Client: A glutamate sits on a target helix, close to a leucine and a valine. How does a nanobody engage that mix of charge and hydrocarbon? The target is a carrier domain-containing protein from Euzebyales.

Target sequence: MTDPSRPSRPDPRIATALRDLFGIPESDLRADAELDADLHLDSLSVVELQVALEESTGVRINPEDPSAIRTLGDLQSVLEAAIATGQPAFPSLKLSEDR

Starting nanobody: EVQLVESGGGLVQTGGSLRLSCTASGSILRFLSMGWYRQVPGTQYELVAGITKSGAIVYEDSVKGRFTISRDNAKNTLYLQMNSLKPEDTGMYYCAGRVRGLLLRSWGQGTQVTVSS

Here is the predicted structure of the unmutated complex.
């Protein structure tokens, strides 16, 4: 079981998304950084990040308890779990052709 | 560059409904996300509801089931349908959007919502 507080390097996809979407430098990306308090990301920003990560990985990222994702370490654990399951990113997206 | 203009605010009694509109001067498809924020006097802005380009939606817990965010891409307009309004919903409501590659959201000027008891 992966320790969610582990001080490893941030996943490059998370680092890229945070830099590209929010201008957050890689030097600020510590596993214990709180998304709201330290990185100033509101719930919409977190959803933007989730969508960007789904697009870059091709897998669904839909944690059962989004409120449990408080730190970058939590987000990285969620991403690792999602990649391990490999579910496609479009389970709820309707593919009907609206003309 | 893209201007956002809110409308639809006003005075309404508790239990009433309002529909806010946010019209963009250009295509809203340029935004990675758009949302409604509100500010109660003496507090920070808080997200009320948001929608991403792909259609993912988020609501603040206190408005779930009462408010509905939607958009009309052909009219370049974001909407917030507010039902079952309460006095605590009183505040200035702002439309905001994030464009890929820009760090700051574009914000409208705001529209006042006042809910009387």
């Amino acid at each position: 079981m992966t320790d969610p507080s582990r001080p490893s390097r941030p996943d490059p996809r998370i680092a890229t998304a945070l830099r590209d979407l929010f201008g957050i430098p890689e030097s600020d990306l510590r596993a214990d950084a709180e998304l709201d308090a330290d990185l100033h990301l509101d719930s919409l920003s977190v959803v933007e990040l989730q969508v960007a990560l789904e697009e870059s990985t091709g897998v669904r990222i839909n944690p059962e308890d989004p409120s449990a994702i408080r730190t970058l370490g939590d987000l990285q654990s969620v991403l690792e779990a999602a990649i391990a399951t490999g579910q496609p990113a479009f389970p709820s997206l309707k593919l009907s052709e609206d003309r | 560059e893209v201007q956002l203009v809110e409308s639809g605010g006003g005075l309404v009694q508790t239990g009433g409904s309002l529909r806010l509109s946010c019209t963009a001067s250009g295509s809203i498809l340029r935004f990675l996300s758009m949302g409604w924020y509100r500010q109660v006097p003496g507090t920070q802005y808080e997200l009320v509801a948001g929608i991403t380009k792909s259609g993912a939606i988020v609501y603040e817990d206190s408005v779930k089931g009462r408010f509905t965010i939607s958009r009309d891409n052909a009219k370049n307009t974001l909407y917030l349908q507010m039902n079952s309004l309460k006095p605590e919903d009183t505040g200035m409501y702002y439309c905001a959007g994030r464009v890929r590659g820009l760090l700051l959201r574009s914000w409208g000027q705001g529209t006042q919502v006042t809910v009387s008891s």

Consultant: Every structure and outcome here is a computed prediction, and none comes from an experiment. Numbering is sequential along each chain, without an antibody scheme.

That glutamate, target E48, forms a hydrogen bond with binder S33 and a salt bridge with binder R98. Target D42 meets binder Y37 and R105. Binder L47 and V58 cover target L44, while binder L103 lies against target F22 and G23. Each candidate is compared with its parent, the best design so far.

Client: What happens with G35->D in CDR1 and S54->N in CDR2?

Consultant: The pair is strongly disfavored by the calculation. In the parent, G35 grazes target L44 and S54 grazes target V51, but the candidate has no reliable pose. A carboxylate beside leucine may be costly, though neither mutation is tested alone.

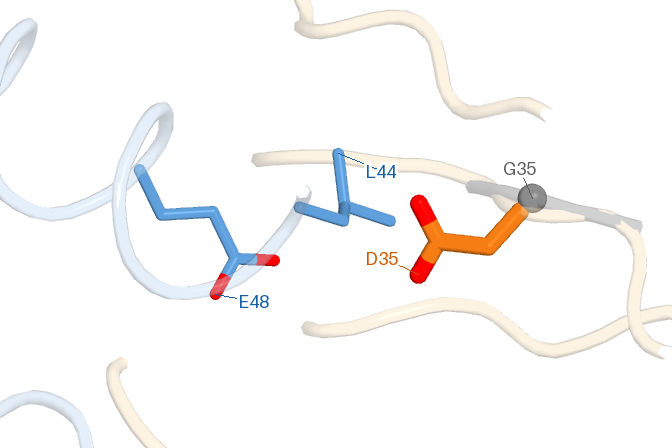
G35->D is overlaid on the parent's pose near target L44 and E48, with the old residue gray, the new one orange and target residues blue. Throughout, dashed lines are the polar contacts of just the one model drawn; the text goes by what most predictions agree on, which may be fewer bonds.

Client: And R105->S in CDR3?

Consultant: It is predicted to be strongly deleterious. Arginine forms a salt bridge with target D42 and a hydrogen bond with target S45. Serine lacks both the charge and the reach, which probably explains why no convincing complex emerges.

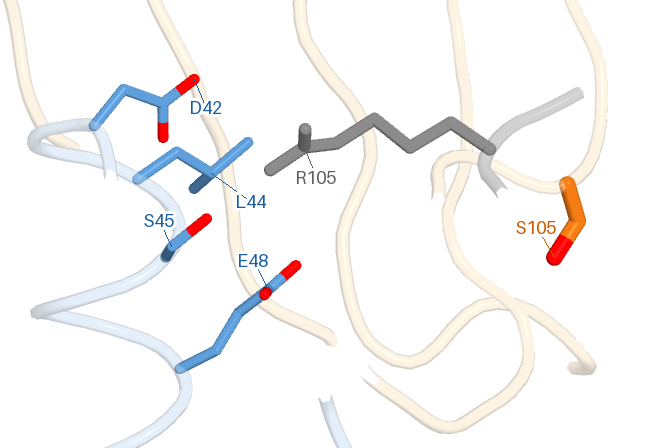
R105->S is laid onto the parent's pose beside target D42, L44, S45 and E48.

Client: How about V58->N in CDR2?

Consultant: The calculation heavily disfavors it. Valine rests against target L44 and V47, whereas with asparagine the binder cannot be placed reliably. A polar amide seems a poor cover for this hydrophobic patch.

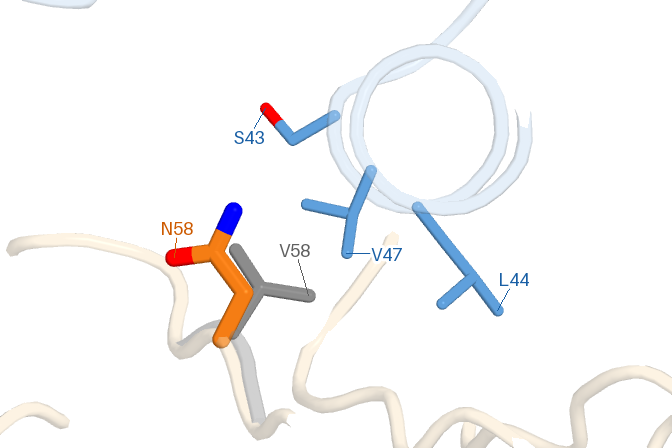
V58->N is superimposed on the parent's pose with target S43, L44 and V47.

Client: What of S33->T in CDR1 together with G101->D in CDR3?

Consultant: That candidate is predicted to be deleterious. Threonine keeps serine's packing against target L44 and E48 and its hydrogen bond to E48. Binder position 101 makes no lasting contact before or after, so the contacts leave the loss unexplained.

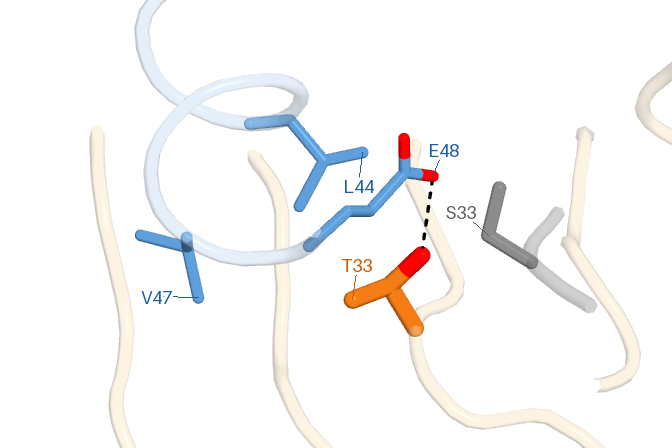
S33->T is shown with target L44, V47 and E48.

Client: Suppose the mutation is S33->R?

Consultant: Arginine is strongly disfavored. The parent's serine fits against target L44 and E48, and the candidate finds no dependable pose. Although a positive charge might seem to suit glutamate, there is probably too little room for so long a side chain.

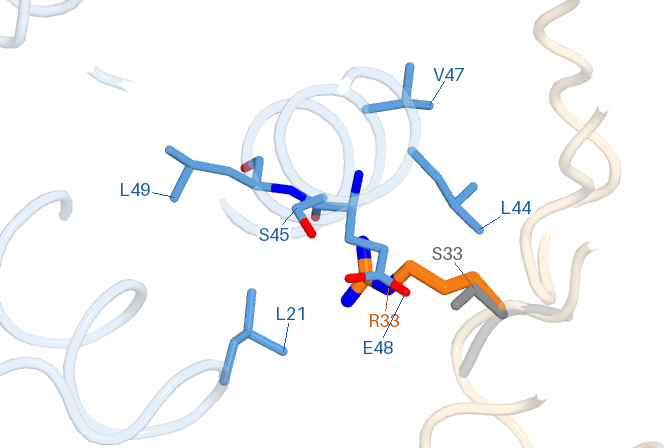
S33->R is laid onto the parent's pose among target L21, L44, S45, V47, E48 and L49.

Client: What does G50->K in CDR2 do?

Consultant: The prediction is strongly deleterious. Glycine just brushes target L44, and lysine leaves the binder's placement uncertain. Having no side chain here may be what leaves space for the target's leucine.

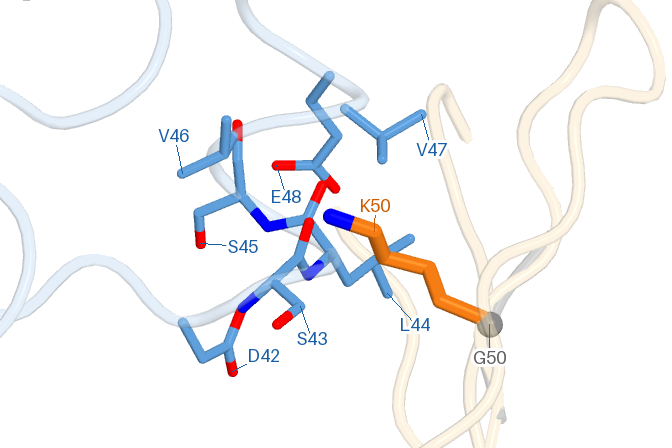
G50->K is overlaid on the parent's pose beside target residues D42 through E48.

Client: And V99->Y in CDR3?

Consultant: This is favored by the calculation and becomes the parent. Valine has no steady target contact, while tyrosine lightly touches target L21. Binder G101 also gains a backbone-to-backbone hydrogen bond with target D20, so the benefit may come from how the loop sits.

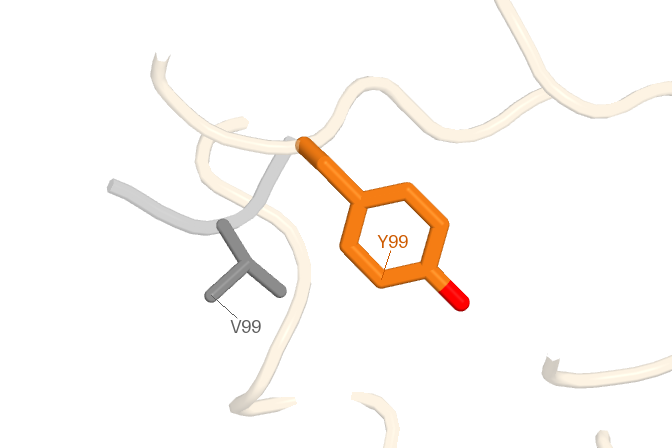
V99->Y is shown with no target residue near enough to draw.

Client: How does T52->V in CDR2 fare?

Consultant: It is predicted to be beneficial and is carried forward. Both residues pack against target E48, so the contacts offer no clear reason. Exchanging a hydroxyl for a methyl keeps the shape and may lower the cost of shedding water.

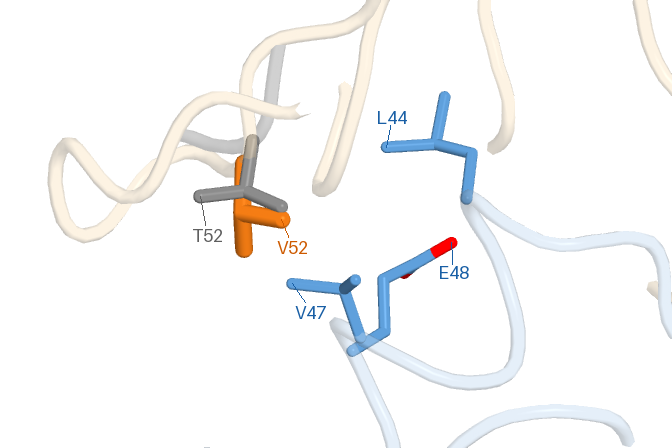
T52->V appears beside target L44, V47 and E48.

Client: What about S33->G?

Consultant: The calculation disfavors it. Glycine gives up the hydrogen bond to target E48 and the packing on target L44, and only skims E48. Binder L32 and V52 gain packing, but V58 leaves target V47, and G101 loses its backbone bonds to target D20 and L21. Smallness alone appears insufficient here.

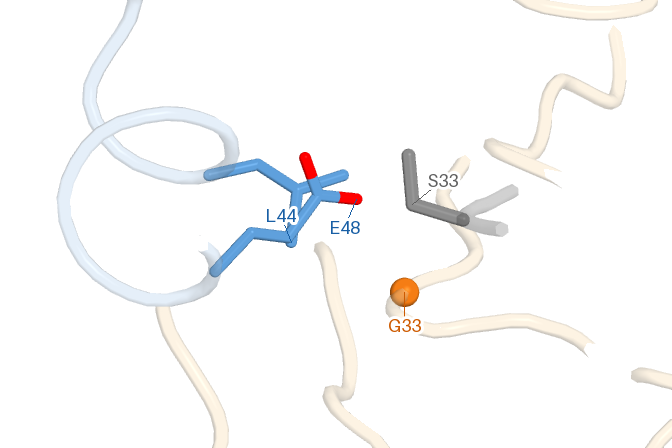
S33->G is shown with target L44 and E48.

Client: And L102->R in CDR3?

Consultant: That mutation is predicted to be deleterious. Leucine lightly touches target L21 and F22, while arginine holds no steady contact. Binder L32 gains packing on target E48, and these small changes do not clearly explain the result.

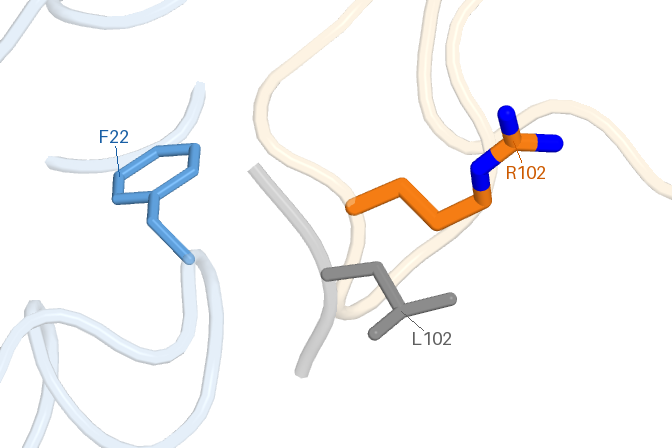
L102->R is drawn near target F22.

Client: What comes of G50->S?

Consultant: It is strongly disfavored by the calculation. Glycine's light contact with target L44 gives way to a complex with no trustworthy pose. That even serine does this suggests a very tight space, or a backbone shape that needs glycine.

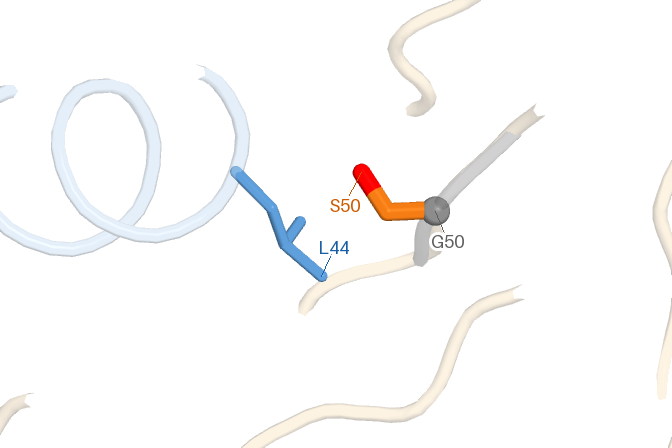
G50->S is superimposed on the parent's pose next to target L44.

Client: How about L32->H in CDR1 with R98->N in CDR3?

Consultant: Together they are predicted to be highly deleterious. Leucine only grazes target L21 and E48, whereas histidine packs against E48 and hydrogen-bonds to it. However, R98's salt bridge to target E48, packing on F22 and hydrogen bond to the L21 backbone all vanish, leaving asparagine brushing target L44. Binder R105 also loses its bond to target S45. Removing the arginine is the likelier cause, though it is not isolated.

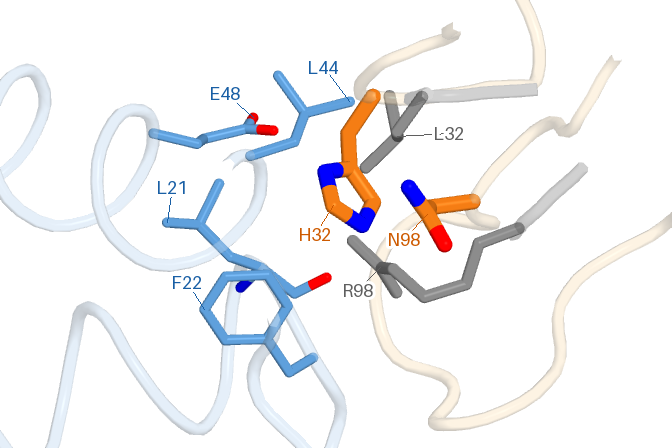
R98->N and L32->H appear with target L21, F22, L44 and E48.

Client: And L32->N?

Consultant: The calculation favors it, making this the new parent. Asparagine replaces leucine's faint contacts with a hydrogen bond to target E48, and binder R100 gains packing on target L21. A short hydrogen-bond donor plausibly suits the carboxylate better than a hydrocarbon does.

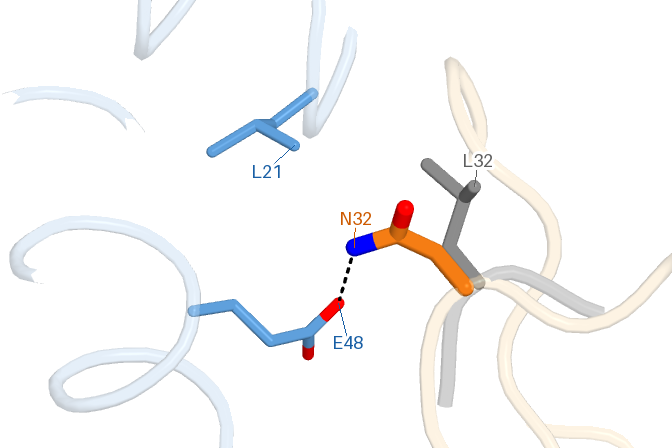
L32->N is shown beside target L21 and E48.

Client: What happens with N32->Q and L102->P?

Consultant: This candidate is disfavored. Glutamine rests on target L21 instead of bonding to E48, and proline brushes target F22 and G23 rather than L21 and F22. Binder V52 gains packing on target V47, but Y37 loses packing on target D42, L103 its backbone bond to target F22, and R105 its bond to target S45. The longer amide may fit poorly, or proline may distort CDR3.

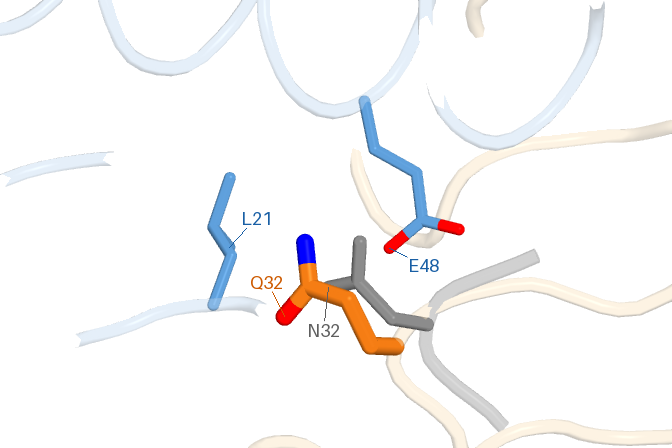
N32->Q is drawn with target L21 and E48.

Client: What about L102->R with L104->E, both in CDR3?

Consultant: The pair is predicted to be beneficial, and both mutations are kept. Arginine grazes target L21 and F22 as leucine does, and position 104 has no steady contact either way. Binder V52 gains packing on target V47, but contacts explain little here. L102->R alone is disfavored in an earlier parent, so its effect may depend on binder E104 or N32.

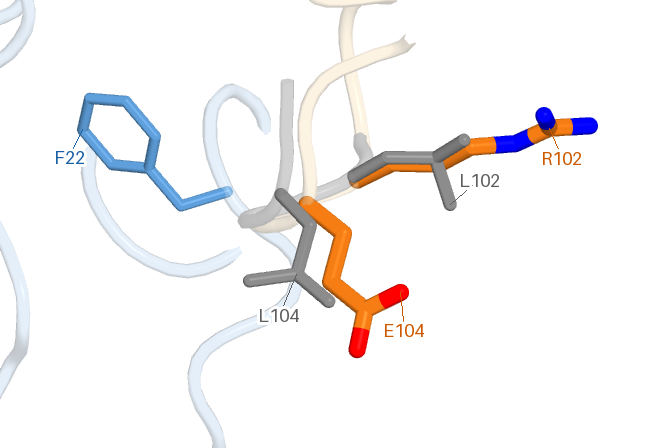
L102->R and L104->E are shown with target F22.

Client: And S33->F?

Consultant: The calculation strongly disfavors it. Phenylalanine lies against target L44 and S45, without serine's hydrogen bond to target E48. Binder N32 gains packing on that glutamate, while binder L47 loses target S43. The ring probably crowds a spot suited to a small hydroxyl group.

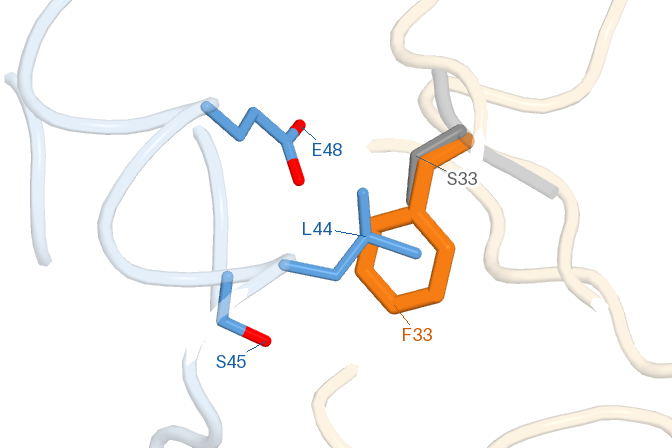
S33->F appears with target L44, S45 and E48.

Client: How does G50->N fare?

Consultant: It is predicted to be strongly deleterious. Asparagine presses on target L44, which glycine only brushes, and the pose shifts. Binder Y37 and R105 gain packing on L44, and binder S54 bonds to target E55. Meanwhile, binder N32 loses its bond to target E48, and S33 its packing on target L44 and E48. The added bulk seems to push the helix out of place on the binder.

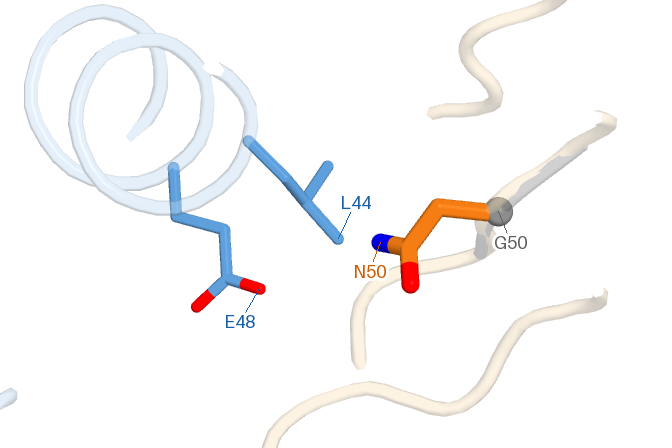
G50->N is shown near target L44 and E48, with the parent laid onto the new pose.

Client: Which design comes out best overall?

Consultant: The one carrying L32->N, T52->V, V99->Y, L102->R and L104->E. It is strongly favored over the start, and its interface is predicted with confidence.

Its sequence: EVQLVESGGGLVQTGGSLRLSCTASGSILRFNSMGWYRQVPGTQYELVAGIVKSGAIVYEDSVKGRFTISRDNAKNTLYLQMNSLKPEDTGMYYCAGRYRGRLERSWGQGTQVTVSS

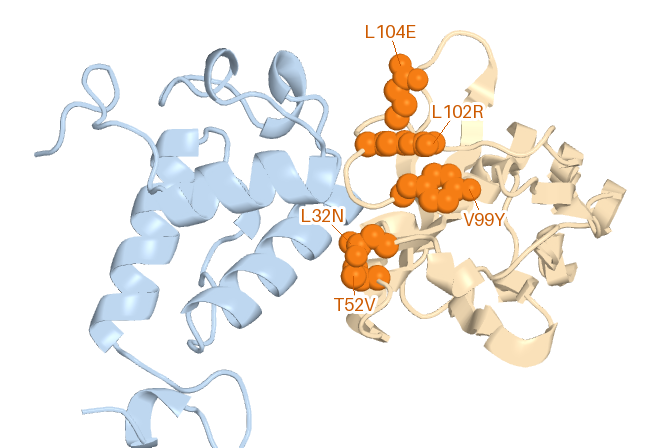
The whole final complex shows the target in pale blue and the binder in pale orange, with side chains that differ from the start as orange spheres.

Client: So what does this target want from a binder?

Consultant: The predictions favor hydrogen-bond donors and positive charges at its acidic residues. Target E48 takes a short amide at binder position 32, serine at 33 and arginine at 98. Target D42 takes tyrosine at 37 and arginine at 105, which also reaches target S45.

Along the helix bearing target L44 and V47, they favor nonpolar cover from framework L47 and CDR2 V52 and V58. CDR3 holds the neighboring stretch, with R100 against target L21 and backbone bonds from G101 to target D20 and L21 and from L103 to target F22. The L103 side chain also packs against target F22 and H40.

The predictions argue against adding a side chain at binder G50, making S33 larger or smaller, putting a polar amide at 58, or trading the salt-bridging arginines for short neutral residues.